The target is the Halobacterial output domain-containing protein from the Rhizobium/Agrobacterium group.

Target sequence: MINPREQVISCFNERGSVVTIIKAMRKPDPDAVDEAPLTVIYYTVDGYLVELLPDGNFEIVLTREKLTRAK

Starting nanobody, numbered sequentially along the chain: QVQLVESGGGLVQAGGSLRLSCTASGRTSSVFRSAWFRQAPGKEREFLATVDIDLGSTYYMDSVKGRFTISRDKGKNTVYLQMDSLKPEDTAVYYCTALSLARTFSLYWGQGTQVTVSS

Predicted starting complex, target first:
């Protein structure tokens, strides 16, 4: 079940295997003053931080492996 | 800054059940997602399931869907893995993780708990 604050994105890694990414909107520090804006983060379901690239594709931050958005 | 301790592992017969617990301590207020992984000797680490701490939504790999249930008790800073219909192939060290976003994005791992399923 997917809530409105989460989006599941399917990608392919460089070997052609499917990698599932979660896009989430989160406040950066729940202890901070509530006016702090929500932050968009992307990560794989197995816990690797992912960066959205200018071309609309993704990259795993730790390994620099490119992920191509599935259509 | 976040410490995770798994418990509940042990020896169980095939077809049996175990419930794993993962209790977080430290700066837990920025933890937004937890997950369970496992690793059998000589095999790569395998992602199993994940839960959103705030909303409780879950996602499961097909290999455990229908047999394993991930859940959380936000008030106790604890995430659970209920494992039913266990098979010898489920024998592994089970690890919990926590994803934290404060000033930095951080992934924390527990020490692991052994689950052994005998035939």

All structures and outcomes here are computed predictions, and none has been measured in an experiment.

Gain, loss or no change from L55→Y, in CDR2 of a starting binder that cannot be placed reliably on the target? A predicted gain, and this mutant becomes the running best. Y55 rests against target N3 and R5 and hydrogen bonds to R5, so a ring with a polar tip probably suits this polar patch better than leucine.

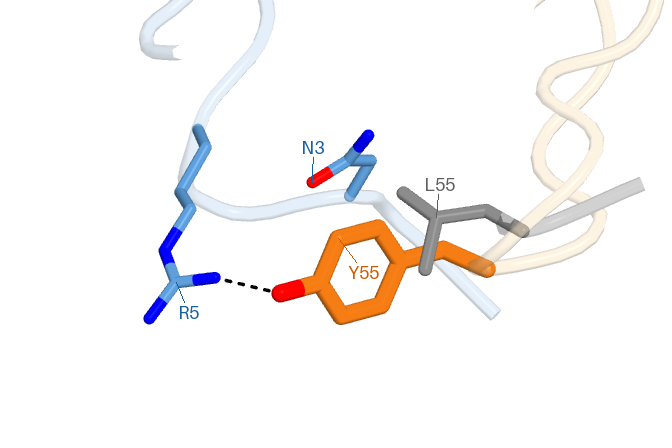
L55→Y beside target N3 and R5, with the old side chain gray, the new one orange and target residues blue. In every panel, a dashed line is a polar contact in that particular model; only those that persist from model to model count as bonds in the text.

Consider D52→Q with Y55→F in CDR2. D52 hydrogen bonds to target N3 near the like-charged E6, while Y55 touches N3 and R5. Does the pair raise, lower or preserve predicted binding? It lowers it, leaving no reliable pose. Both substitutions alter hydrogen-bonding groups, so either could be responsible.

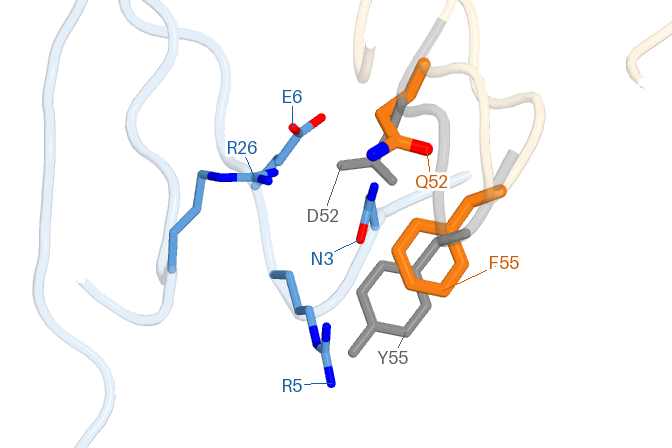
D52→Q and Y55→F with target N3, R5, E6 and R26.

True or false: A102→G with S106→N in CDR3 would cost some binding? A102 grazes target P28, D29 and P30, and S106 has no lasting contact. True, predicted binding falls. G102 brushes only P28, N106 finds no partner, and binder D52 loses its bond to target N3. The loop may sit differently, though neither substitution can be singled out.

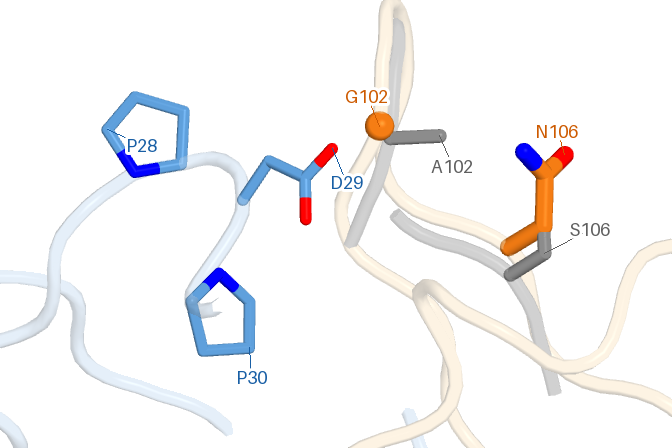
A102→G and S106→N with target P28, D29 and P30.

Gain, loss or no change from Y55→D with S106→L? Y55 lies against target N3 and R5, whereas S106 holds nothing steadily. A predicted loss, with no dependable placement of the binder. Removing the ring is the likelier cause, but this pair cannot establish that.

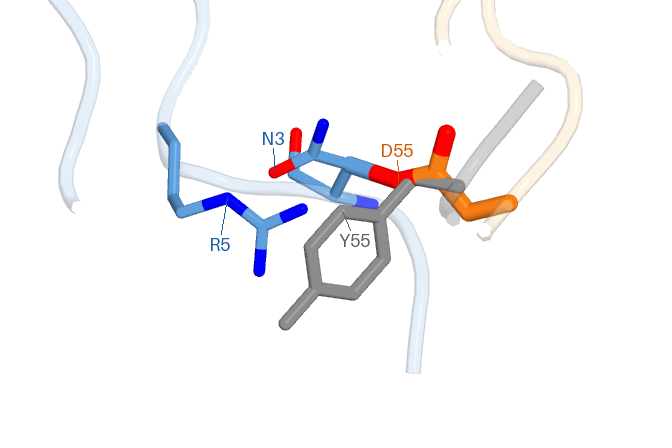
Y55→D with target N3 and R5.

Consider S30→G in CDR1 with Y59→F in CDR2. S30 skims target P30, and Y59 sits against target V8 and T20. Does predicted binding rise, fall or hold? It roughly holds, and the running best stays. Both new residues keep those contacts, suggesting that the Y59 hydroxyl matters little in this pose. Binder Y55 also stops packing against target R5, at no evident cost.

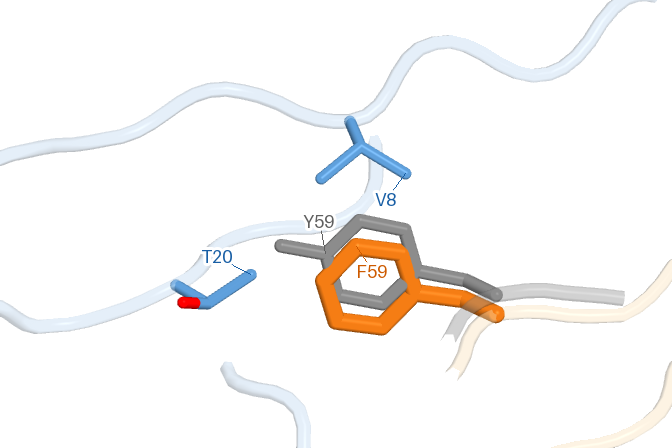
Y59→F with target V8 and T20.

True or false: Y59→R with F105→Y would weaken binding? Y59 touches target V8 and T20, and F105 in CDR3 nestles against target Y43, G47 and L49. True in the prediction, and the pose becomes uncertain. Both substitutions add polarity at packing sites, which one or both sites may resist.

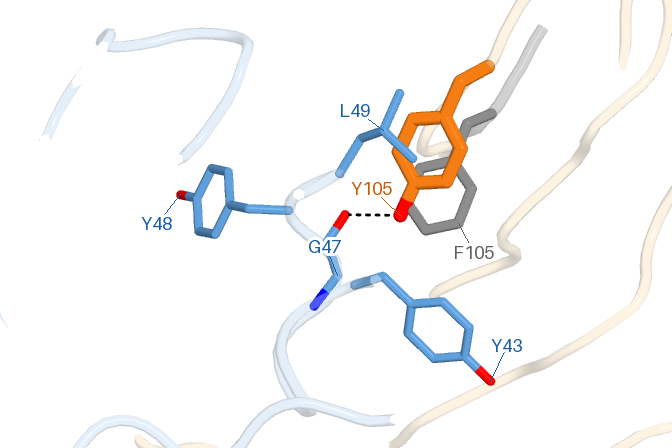
F105→Y with target Y43, G47, Y48 and L49.

Gain, loss or no change from D52→N with S57→K? D52 bonds to target N3, while S57, also in CDR2, touches N3 and hydrogen bonds to target E6. A computed loss, with no trustworthy pose. Removing an acid and adding a base near E6 looks attractive on charge alone, but the short side chains' hydrogen-bond geometry may matter more.

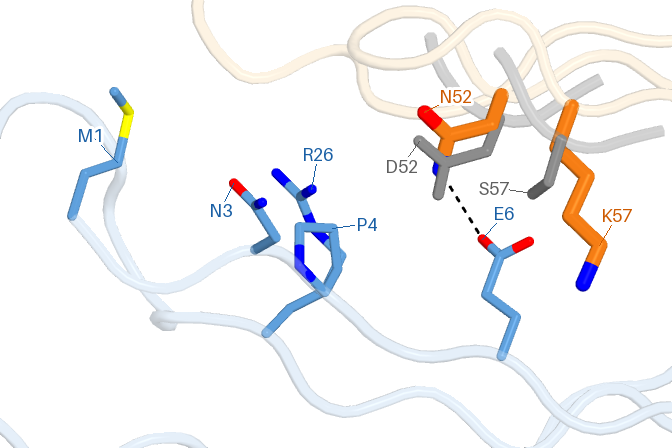
D52→N and S57→K with target M1, N3, P4, E6 and R26.

Consider R33→N with Y55→Q. R33 in CDR1 forms a salt bridge with target E6, lies against I22 and Y43, and hydrogen bonds to Y43; binder Y55 meets target N3 and R5. Is predicted binding raised, lowered or preserved? Roughly preserved, so neither substitution is kept. N33 retains the Y43 contacts, Q55 only grazes R5, and binder D52 loses its bond to N3. The contacts do not explain why these losses cost so little.

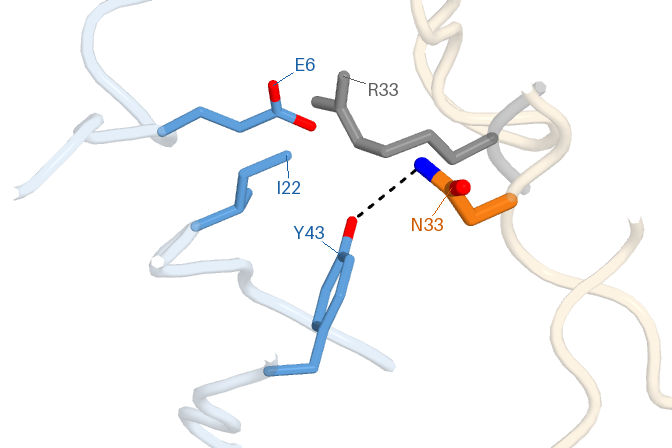
R33→N with target E6, I22 and Y43.

True or false: S29→V with Y59→R would cost binding? S29 in CDR1 has no regular partner, and Y59 touches target V8 and T20. False; predicted binding is about the same, and the running best stands. V29 reaches target D31, R59 keeps V8, and binder Y55 shifts from target R5 to P4. Arginine can thus be tolerated at 59, casting suspicion on F105→Y in the earlier pair, unless V29 compensates here.

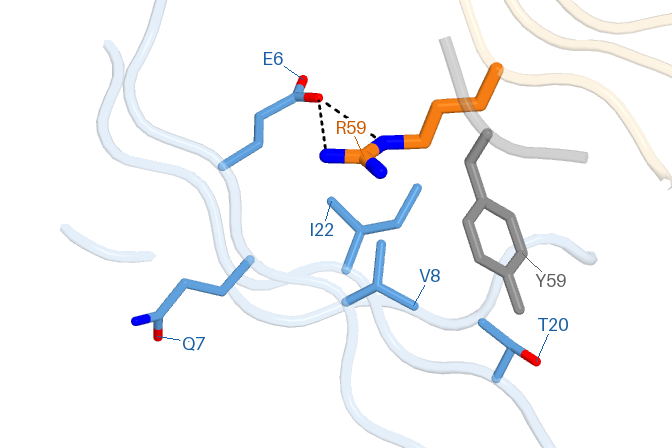
Y59→R with target E6, Q7, V8, T20 and I22.

Gain, loss or no change from Y55→D alone, replacing the ring that meets target N3 and R5? A predicted loss, and the binder has no settled pose. This substitution is enough to do harm without S106→L. Despite the positive R5 nearby, aspartate is probably too short to replace tyrosine's contacts.

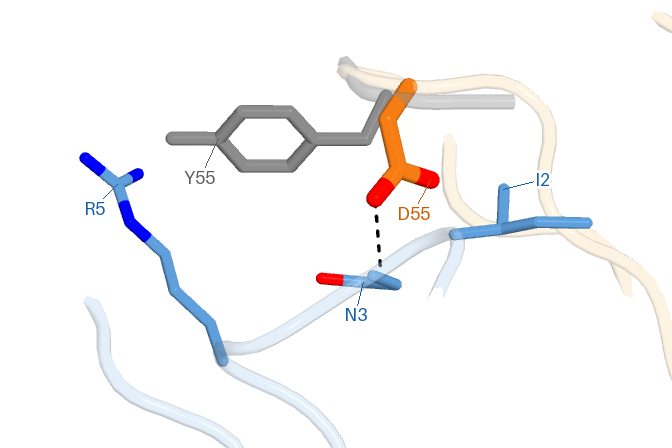
Y55→D with target I2, N3 and R5.

Consider L101→P in CDR3, where leucine lightly touches target R26, K27, P28, P30 and I41. Does it raise, lower or preserve modelled binding? It lowers it, and no convincing pose remains. Proline has less reach and restricts the backbone, so it may remove useful light contacts or bend the loop.

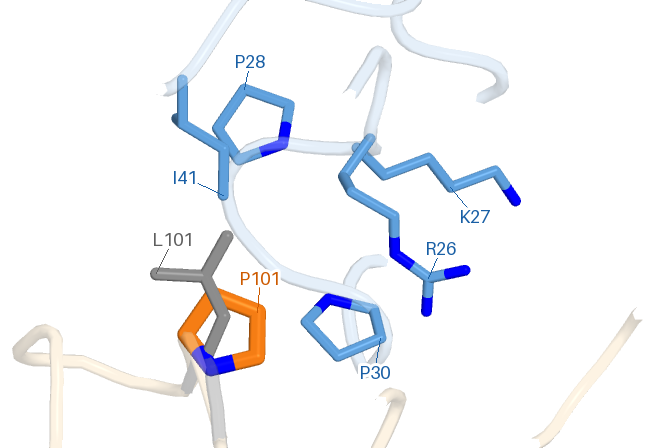
L101→P with target R26, K27, P28, P30 and I41.

True or false: V31→I with L107→K would reduce binding? V31 in CDR1 makes no consistent contact, and L107 in CDR3 rests on target G47. False; predicted binding improves greatly, and both substitutions join the running best. K107 hydrogen bonds to the backbone of target D46, while I31 still has no steady partner. Binder F47 now meets D46, binder Y59 trades target V8 for V45 and a hydrogen bond to T20, and binder D52 releases target N3. Lysine plausibly anchors the binder to this acidic loop, though I31 could help indirectly.

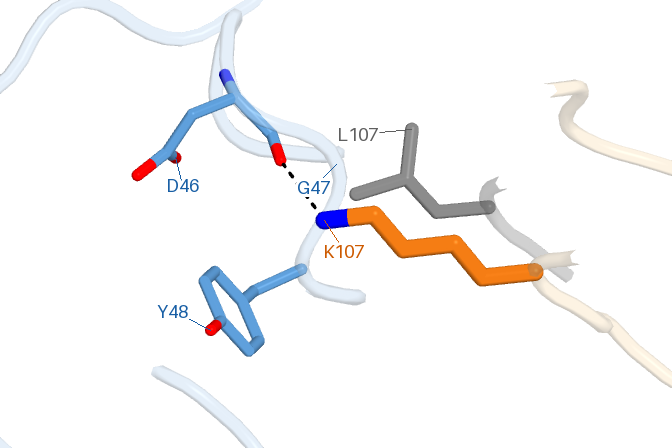
L107→K with target D46, G47 and Y48.

Gain, loss or no change from S29→P, given that S29 hydrogen bonds to target D31 in the running best? Essentially no predicted change, and proline is not adopted. P29 has no stable contact, binder Y59 regains target V8, and binder Y55 stops packing against target R5. The serine's bond appears dispensable.

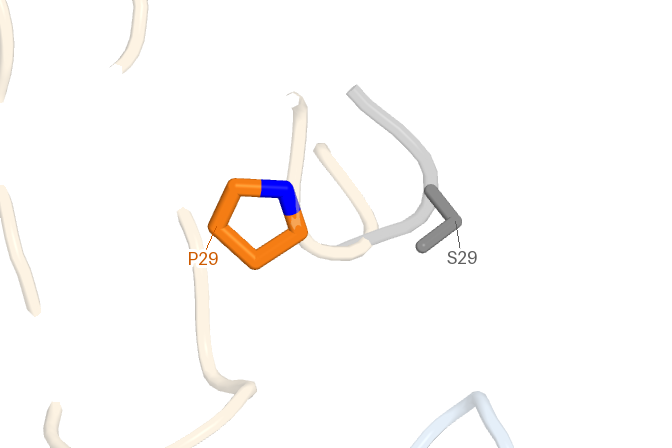
S29→P, with the old binder laid onto the new pose and no target residue close enough to draw.

Consider Y55→E with K107→M, replacing the binder's partners for target N3 and R5 and for the D46 backbone. Does predicted binding rise, fall or hold? It falls sharply. E55 touches and bonds to N3 but loses R5, and M107 lies against target D46 and G47 without the hydrogen bond. Binder F47 leaves D46, and binder Y59 returns to target V8, giving up V45 and its T20 bond. This reversal of earlier gains suggests that lysine matters, although an acid at 55 may also hurt.

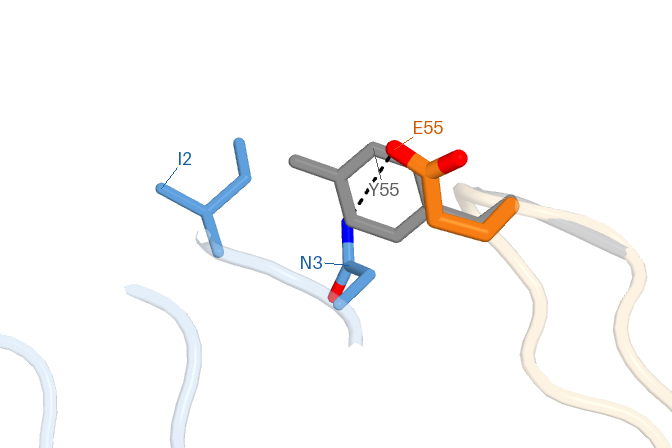
Y55→E with target I2 and N3, the old binder laid onto the new pose.

True or false: A102→G with R103→P in CDR3 would cost binding? A102 brushes target P28 and D29, and R103 just reaches P28. False; predicted binding improves, and this mutant becomes the running best. P103 packs against P28 and G102 skims P28, D29 and P30, though binder F105 loses target G47. Proline may shape the loop while offering a nonpolar ring. G102 also appears in an earlier losing pair, so the benefit may come from P103 or from the combination.

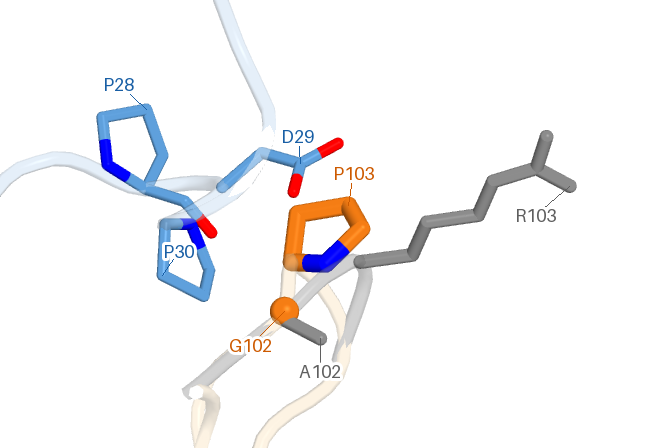
A102→G and R103→P with target P28, D29 and P30.

Gain, loss or no change from R33→P with L101→A? R33 engages target E6, I22 and Y43, and L101 now sits against target P28 and I41. A large predicted loss, with no credible pose. Proline cannot make the side-chain bond to Y43 that arginine and asparagine can, and alanine lacks leucine's reach; either could account for the result.

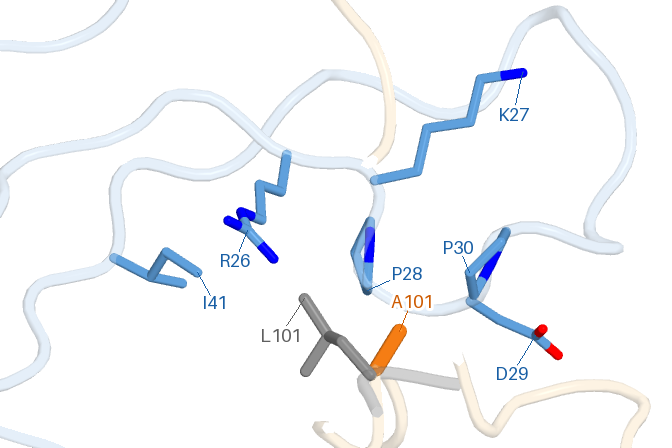
L101→A with target R26, K27, P28, D29, P30 and I41.

Consider Y55→F with K107→L. Y55 touches target N3 and bonds to R5, while K107 bonds to the target's D46 backbone and touches G47. Is predicted binding raised, lowered or preserved? It is greatly lowered. F55 lies against target M1 and N3, and L107 only grazes D46 and G47. Binder S30 gains target P30, and binder L101 moves from target P28 to R26. Losing the polar tips probably matters, with earlier mutants pointing more toward 107, though neither substitution is isolated.

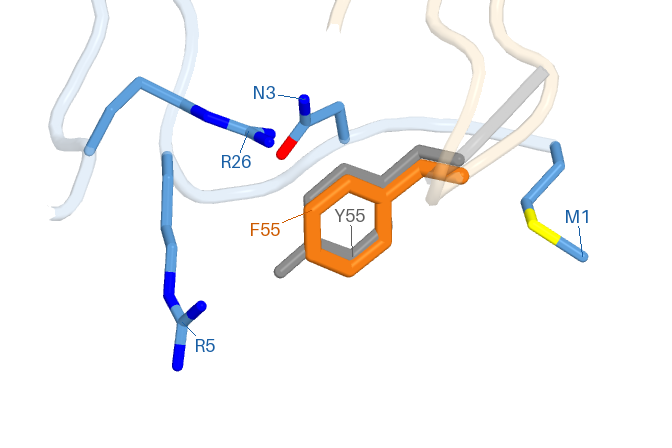
Y55→F with target M1, N3, R5 and R26.

The best design overall carries V31→I, L55→Y, A102→G, R103→P and L107→K. It is predicted to bind far better than the start, with moderate confidence in its modelled interface.

Final sequence: QVQLVESGGGLVQAGGSLRLSCTASGRTSSIFRSAWFRQAPGKEREFLATVDIDYGSTYYMDSVKGRFTISRDKGKNTVYLQMDSLKPEDTAVYYCTALSLGPTFSKYWGQGTQVTVSS

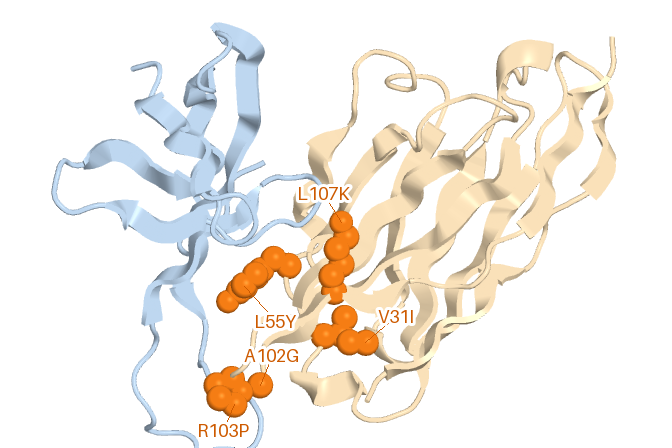
The final complex, with the target pale blue, the binder pale orange and side chains that differ from the start as orange spheres.

The predictions favor tyrosine at binder position 55 against target N3 and R5, the only gain traced to a single substitution. From paired substitutions, they also favor lysine at 107 for the target's D46 backbone, and glycine and proline at 102 and 103 beside target P28. Leucine at 101 is worth keeping against target P28 and I41.

Around these, the modelled interface uses bulky nonpolar side chains: binder F32, L99 and F105 gather around target Y43, and framework F37 and F47 meet target D46. Binder S57 and Y59 hydrogen bond to target E6 and T20, respectively. Salt bridges join binder R27 to target D29 and D31, binder D54 to target R26, and binder R33 to target E6, although R27 and D54 are never varied and one mutant loses the R33 bridge without evident cost.

Binder positions 29, 30 and 59 appear tolerant. The predictions disfavor aspartate at 55 and proline at 101 and, less certainly because they come in pairs, glutamate or phenylalanine at 55, nonpolar residues at 107, proline at 33, alanine at 101, tyrosine at 105, amides at 52 and lysine at 57. Side-chain reach and hydrogen-bond placement seem better guides against this target than opposite charge alone.